Reading a nanobody interface with a DUF771 protein

The target is a DUF771 domain-containing protein from Staphylococcaceae, and the sequence used here may cover just one domain.

Target sequence: MSEKTWWGMNDLIAHTGKGRKWLKENVLEVPRYKQEIQEFSHYAENNNDRYVFVGSKMKKFLEDNFSRIMNNK

Starting nanobody: QVQLQESGGGLVQAGGSLRLSCAASGTFSSVYLRGWYRQAPGKERELVAGIFSRGGTIYADSVKGRFTISRDNAKNTVYLQMNSLKPEDTAVYYCAVLGLLSASSPDFYLYWGQGTQVTVSS

Modelled complex:
Amino acid sequence: MSEKTWWGMNDLIAHTGKGRKWLKENVLEVPRYKQEIQEFSHYAENNNDRYVFVGSKMKKFLEDNFSRIMNNK
Amino acid sequence: QVQLQESGGGLVQAGGSLRLSCAASGTFSSVYLRGWYRQAPGKERELVAGIFSRGGTIYADSVKGRFTISRDNAKNTVYLQMNSLKPEDTAVYYCAVLGLLSASSPDFYLYWGQGTQVTVSS
């Protein structure tokens, strides 16, 4: 019902149970995933910047790609 | 600090068009998205359209193909072109900016305009 519309990195960590480094290496910076995620997000460009995702779309992306993400390495 | 001024609302017949504008003043230190929400009487405020700082756009399913968001960064202004308007589009439309209250803020903050009424008659 009340899903958080805008996710940051902390929301992604809370949802997945994975740390920032793991998420960057296995999801956010994997080229084929990044290409898709960038359509509904803002990627942090420097230390004073933050990731922003559309929460519902990020949740769906993770659900649709769960097996691939877990077997990527 | 941040002020958002909407314009372009009004009364229009179904099938018609309106163009909303939102000029921002003040200093935005951490803007991630500019966009539009709307609220019909008795309903929750809903996201209509947004444009990310990098130029990507998102739309509510109910407005895809009919509404177009755009921006003029030099004027710090975003626009919502609304075509093929329906009575169901009747609402107060709010300009919104997604940013931070401070660099160390734990959560995002939505800055809101005062809203502009759009009324679509059948």
């Amino acid at each position: 019902m009340s899903e958080k519309t805008w996710w940051g990195m902390n929301d992604l960590i809370a949802h997945t149970g994975k740390g920032r480094k793991w998420l960057k290496e296995n999801v956010l910076e994997v080229p084929r995933y990044k290409q898709e995620i960038q359509e509904f997000s803002h990627y942090a460009e420097n230390n004073n910047d933050r990731y922003v995702f559309v929460g519902s779309k990020m949740k769906k992306f993770l659900e649709d790609n769960f097996s691939r993400i877990m077997n990527n390495k | 600090q941040v002020q958002l001024q909407e314009s372009g609302g009004g009364l229009v017949q179904a099938g018609g068009s309106l163009r909303l504008s939102c000029a921002a003043s003040g200093t935005f230190s951490s803007v991630y998205l500019r966009g539009w929400y709307r609220q019909a009487p008795g309903k929750e405020r809903e996201l209509v359209a947004g444009i990310f700082s990098r130029g990507g756009t998102i739309y509510a399913d109910s407005v895809k193909g009919r509404f177009t968001i755009s921006r003029d960064n030099a004027k710090n202004t975003v626009y919502l072109q609304m075509n093929s308007l329906k009575p169901e589009d009747t609402a107060v439309y709010y300009c919104a900016v997604l940013g931070l209250l401070s660099a160390s803020s734990p959560d995002f903050y939505l800055y809101w305009g005062q809203g502009t009424q759009v009324t679509v008659s059948s």

The starting nanobody sits on a mostly loop-built site that includes the target's W6, F40, H42, R50 and V52. Both chains are numbered sequentially, with no antibody numbering scheme. The structures are models, so every effect on binding described here is a prediction rather than a measurement. Each variant carries substitutions in the nanobody and is compared with the parent sequence, meaning the best design up to that point.

1. What happens when G56R, I58T, L100T and F108W are combined? G56 has no stable contact, while I58 lies against target W6, L100 against target R50, and F108 against target G8 and V52. The variant ranks far worse. It has no reliable placement on the target. Shrinking two hydrophobic side chains while enlarging another may spoil the fit, but their effects cannot be separated.

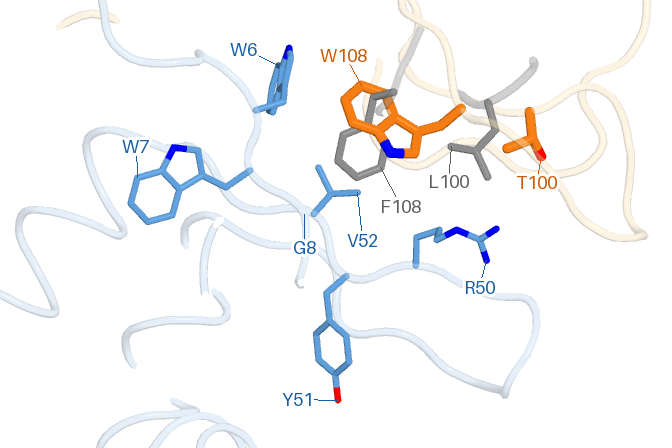
F108W and L100T near target W6, G8, R50 and V52, with old side chains in gray, new ones in orange and target residues in blue. In every panel, a dashed line is a polar contact in that particular model; a bond that most other predictions lack is treated as absent in the text.

2. How does F108W fare alongside T57E, I58Y and L110V? F108 meets target G8 and V52, and I58 meets target W6; T57 only grazes target E39, as L110 does target W6. The predicted effect is strongly negative. The binding mode becomes uncertain. Larger rings could crowd the interface, and E57 might repel target E39.

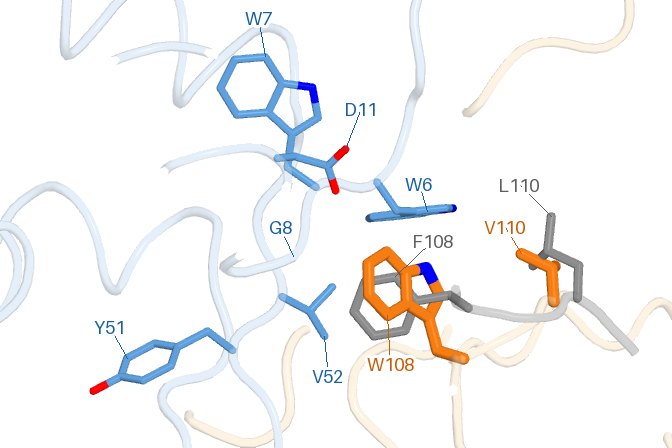
F108W and L110V with target W6, G8 and V52.

3. What does L98V do on its own? L98, in CDR3, rests against target W6. The substitution is predicted to weaken binding. The model no longer settles on a pose. Valine is still hydrophobic, but it is shorter and branches closer to the backbone, so it may fail to reach the tryptophan ring.

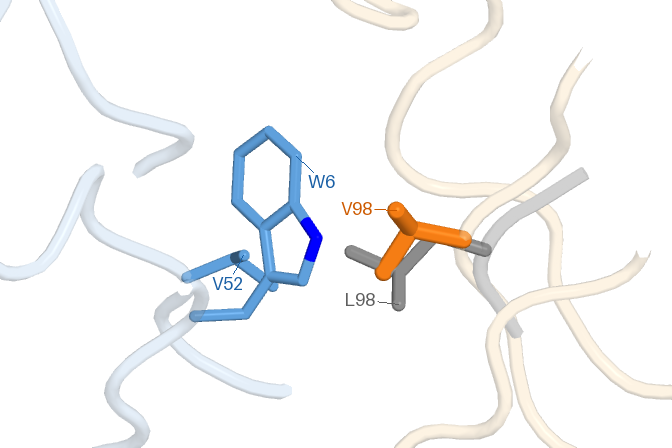
L98V with target W6 and V52.

4. What follows from pairing D107G with L110E? D107 forms a salt bridge with target K4, and L110 lightly brushes target W6. The variant ranks worse, and its position on the target is unclear. Glycine cannot make the salt bridge and may loosen CDR3, while glutamate brings charge toward a hydrophobic ring. Either could be responsible.

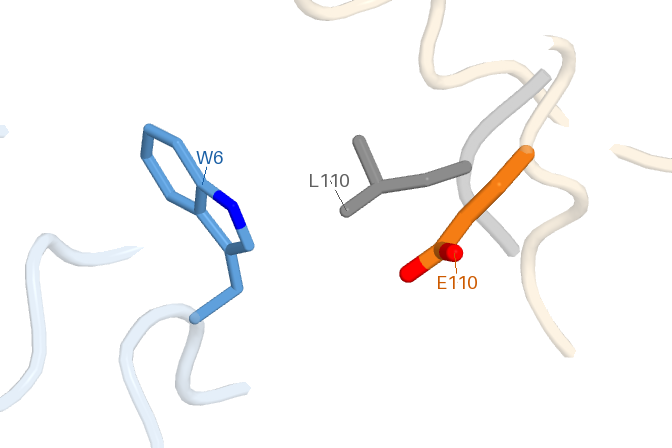
L110E near target W6, with the variant laid onto the earlier design's pose.

5. How does the interface respond to F52M? F52, in CDR2, nestles among target W6, F40, S41 and H42. The substitution is expected to hurt. No dependable pose emerges. Methionine keeps the nonpolar character, which suggests that this aromatic patch also needs the flat, rigid shape of phenylalanine.

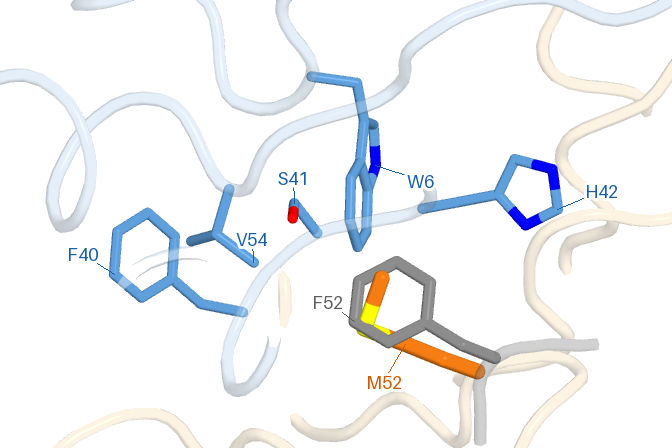
F52M with target W6, F40, S41 and H42.

6. What is the effect of L110Y? The original leucine makes only glancing contact with target W6. Tyrosine is predicted to be highly deleterious. The complex cannot be modeled with confidence, and such a light original contact does little to explain why. The ring may be too bulky here, or it may reshape CDR3.

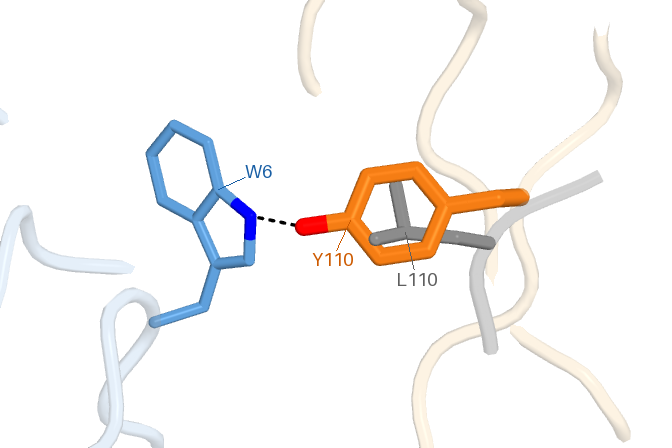
L110Y beside target W6.

7. What do G56N and S105E do together? G56 has no lasting contact, and S105 shares a backbone hydrogen bond with target R50. The pair is predicted to strengthen binding, and the variant becomes the parent sequence. N56 hydrogen bonds to the backbone of target Q38, E39 and S41, while E105 retains the bond to target R50. Nearby, the nanobody's S53 gains a hydrogen bond to target H42, and its R54 leaves H42 to lie against target Q38 and bond to its backbone. The nanobody's Y32 and A103 lose contact with target R50. An amide that can both donate and accept hydrogen bonds plausibly suits exposed backbone, though neither substitution is tested alone.

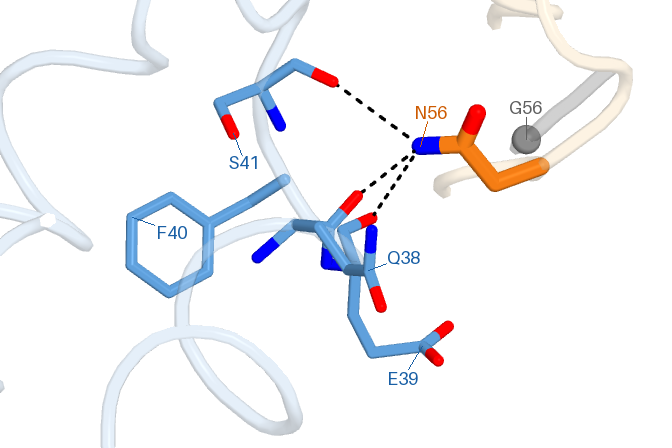
G56N with target Q38, E39, F40 and S41.

8. Where does Y32T leave the design? Y32, in CDR1, leans on target H42 and V52. The predicted effect is negative. T32 keeps both partners and the nanobody's A103 picks up target N48, but N56 loses its bond to the backbone of target S41. The smaller side chain probably covers less surface and may let the nanobody shift.

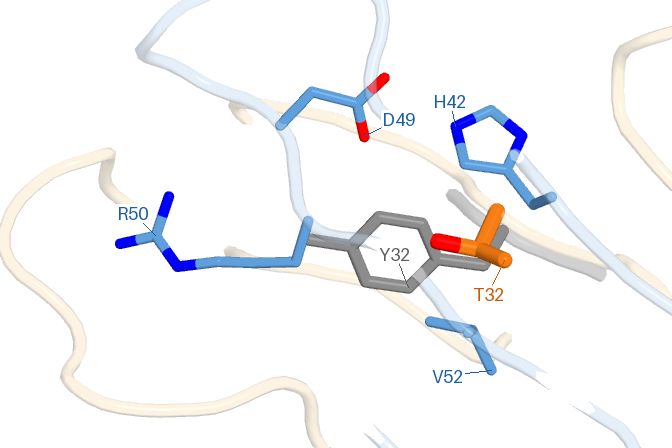
Y32T with target H42, R50 and V52.

9. What comes of F52W with P106Y? F52 occupies the patch formed by target W6, F40, S41 and H42, and P106 has a backbone hydrogen bond with target R50. This variant ranks much worse. Its docking is unresolved. Tryptophan may overfill the patch, and removing proline may relax a useful CDR3 shape.

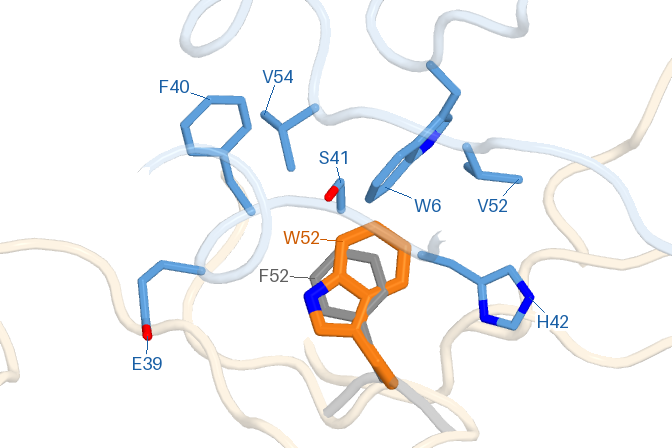
F52W with target W6, F40, S41 and H42.

10. How do Y32E and L100I affect the complex? Y32 contacts target H42 and V52, while L100 lies along target R50. Together they are expected to hurt considerably. No trustworthy arrangement is found. Glutamate replaces a ring with a charge near target V52, a likely cost, although isoleucine's different branching could also matter.

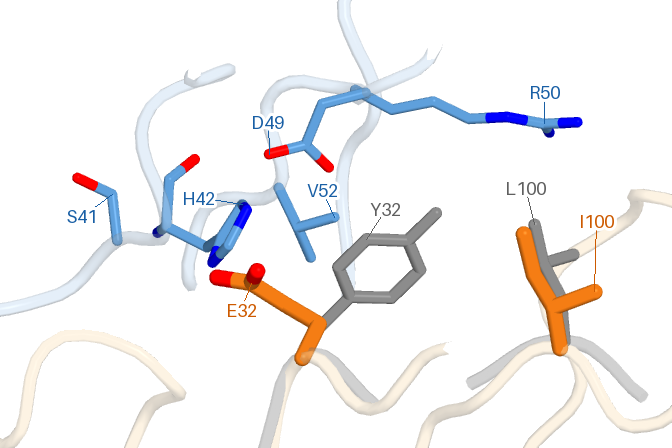
Y32E and L100I near target H42, R50 and V52, with the variant laid onto the earlier design's pose.

11. What does the single substitution R54Q bring? R54, in CDR2, lies against target Q38 and hydrogen bonds to its backbone. Glutamine is predicted to be beneficial and is carried into the parent sequence. Q54 rests on target H42 and hydrogen bonds to target E45 and the backbone of target Y43. The nanobody's Y32 regains target R50, while N56 gives up its bond to target E39. The shorter, neutral amide appears to fit this polar stretch better than arginine does.

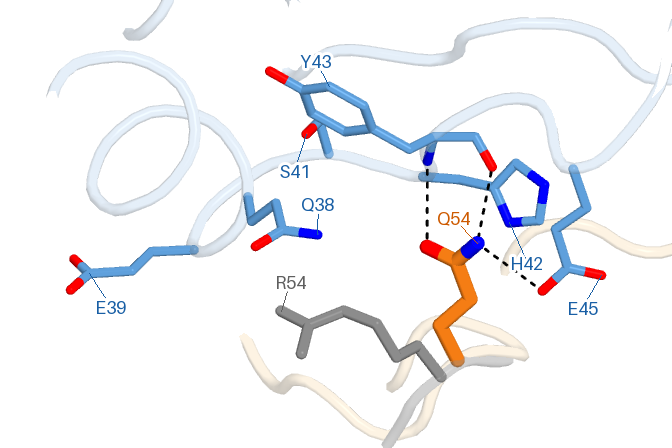
R54Q with target Q38, H42, Y43 and E45.

12. What results from Y32R plus F52Y? Y32 touches target H42, R50 and V52, and F52 sits among target W6, F40, S41 and H42. The pair is predicted to weaken binding sharply. The model offers no firm pose. R32 could repel target R50, and the hydroxyl added at position 52 may lack room or a partner.

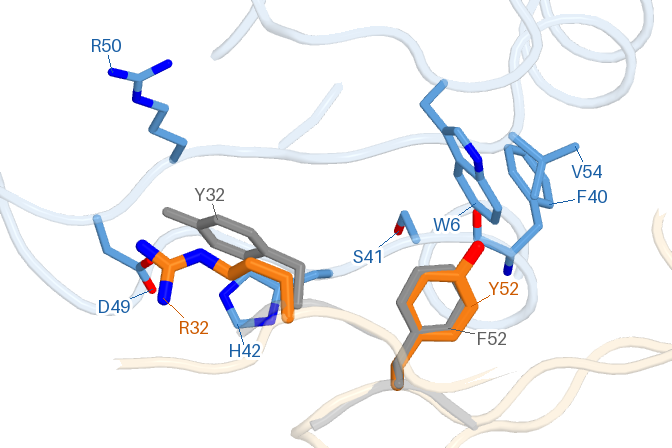
F52Y and Y32R near target W6, F40, H42 and R50, with the variant laid onto the earlier design's pose.

13. How does the combination of Y32F, L33T, F52W and S104P compare? Y32 meets target H42, R50 and V52; L33 and F52 both touch target W6, with F52 also reaching target F40, S41 and H42; S104 has no regular partner. The variant ranks far below the parent sequence. Its placement is unreliable. F52W again comes with other changes, so crowding remains only one possibility, alongside thinner cover for target W6 or a bent CDR3.

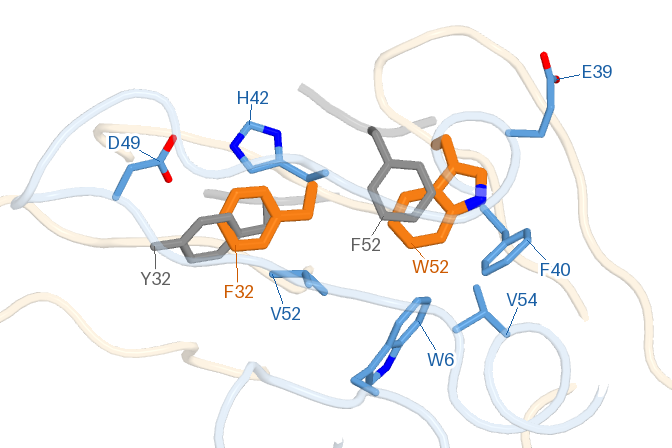
F52W and Y32F with target W6, F40, H42 and V52.

14. What about S30R, R34K, G99A and Y109S? None of the original residues holds a steady contact with the target. The predicted effect is positive, and all these substitutions enter the parent sequence. R30, in CDR1, hydrogen bonds to target H42 and forms salt bridges with target E45 and D49, while K34, A99 and S109 still have no consistent partner. A long, positive side chain reaching an acidic patch is the most visible explanation, but the others may contribute by shaping the nanobody.

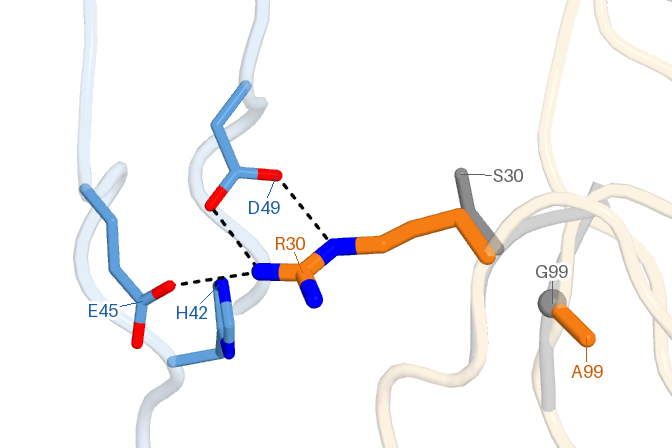
S30R and G99A with target H42, E45 and D49.

15. What happens with Y32N and F52T? Both original rings touch target H42, with Y32 extending to target R50 and V52, and F52 to target W6, F40 and S41. The combination is predicted to be very deleterious. A well-defined complex no longer appears. Small polar side chains probably leave much of this surface uncovered.

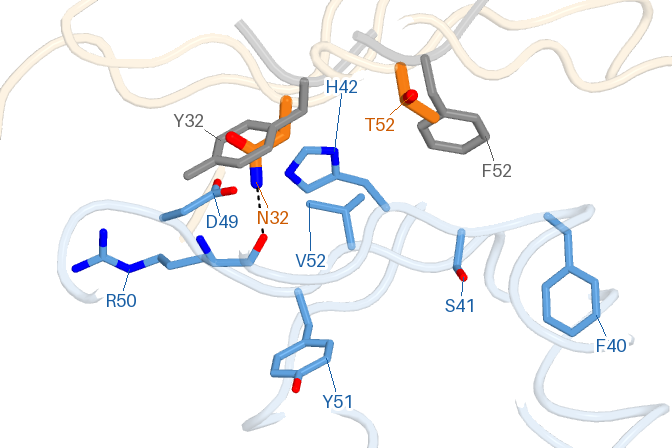
F52T and Y32N with target F40, H42, R50 and V52.

16. How does the design take R30A, N56Y, L98K and F108I? R30 engages target H42, E45 and D49, and N56 bonds to the backbone of target Q38 and S41. L98 and F108 lie against target W6, with F108 also on target G8 and V52. These substitutions are expected to hurt badly. The pose is left in doubt. Alanine cannot form salt bridges, tyrosine lacks the amide, and lysine puts charge into a hydrophobic cluster, so several causes are plausible.

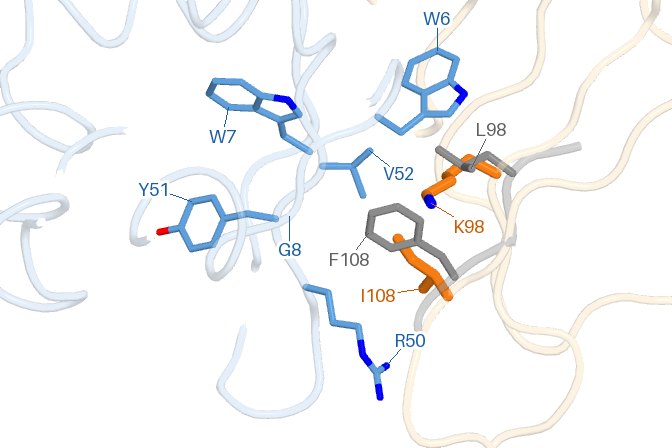
F108I and L98K with target W6, G8 and V52.

17. What is the result of F52L, L98M, F108K and L110M? All the original side chains contact target W6; F52 also meets target F40, S41 and H42, and F108 meets target G8 and V52. The predicted effect is large and negative. No convincing pose remains. Trading rings and branched side chains for more flexible ones, including a charged lysine, probably undoes the fit around the tryptophan.

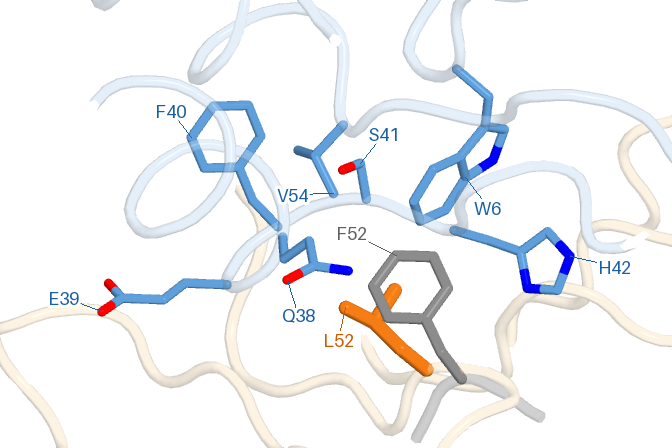
F52L with target W6, F40, S41 and H42.

18. What do R30K, L33W, Q54I and P106E change? R30 and Q54 both engage target H42 and E45, with R30 also reaching target D49 and Q54 the backbone of target Y43. L33 touches target W6, and P106 has a backbone bond with target R50. The variant ranks far worse. K30 keeps the salt bridges but loses the bond to target H42, and I54 merely skims target E45. W33 and E106 preserve their predecessors' contacts, yet the nanobody's L47 leaves target W6 and N56 loses target S41. Lost hydrogen bonds and crowding by W33 may both contribute.

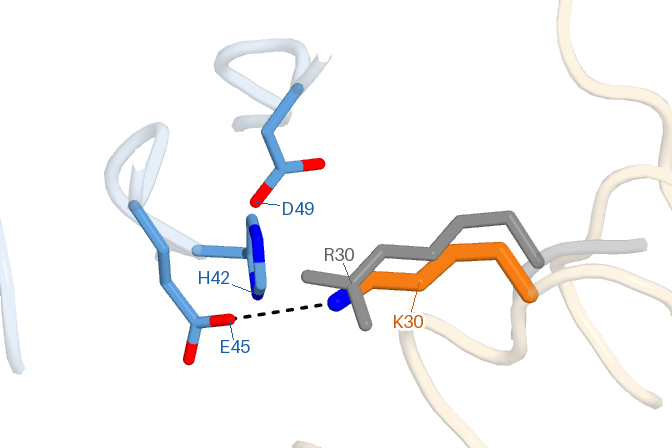
R30K with target H42, E45 and D49.

The best design overall is variant 14, which ranks far better than the start and has a confidently predicted interface. It carries S30R, R34K, R54Q, G56N, G99A, S105E and Y109S.

Final nanobody: QVQLQESGGGLVQAGGSLRLSCAASGTFSRVYLKGWYRQAPGKERELVAGIFSQGNTIYADSVKGRFTISRDNAKNTVYLQMNSLKPEDTAVYYCAVLALLSASEPDFSLYWGQGTQVTVSS

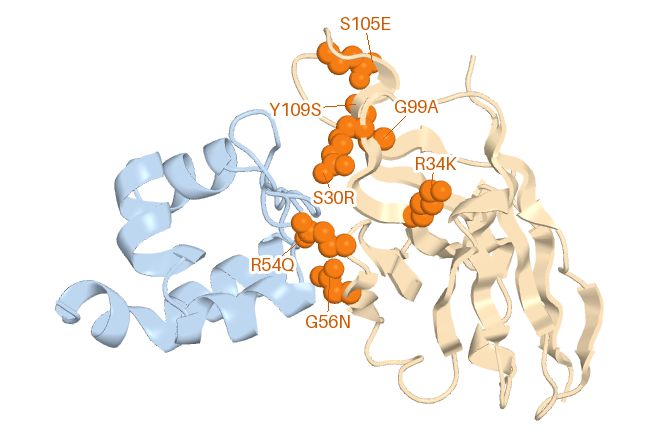
The whole final complex, with the target in pale blue, the nanobody in pale orange and side chains that differ from the start as orange spheres.

The predictions favor a closely fitted hydrophobic cover for target W6, supplied by the nanobody's L33, L47, F52, I58, L98, F108 and L110, with a hydrogen bond from framework Y37. Single substitutions support phenylalanine at 52, leucine at 98 and 110, and tyrosine at 32, which spans target H42, R50 and V52. The nanobody's L100 and P106 also hold target R50.

Around that core, the models favor polar side chains matched to their partners: asparagine at 56 for the backbone of target Q38 and S41, glutamine at 54 for target H42, Y43 and E45, and arginine at 30 for target H42 and the acidic E45 and D49. Of these, only glutamine is tested alone. The predictions argue against shrinking the nanobody's side chains at 32 and 98, replacing its F52 ring or enlarging L110, and, less directly, against placing charge beside target W6.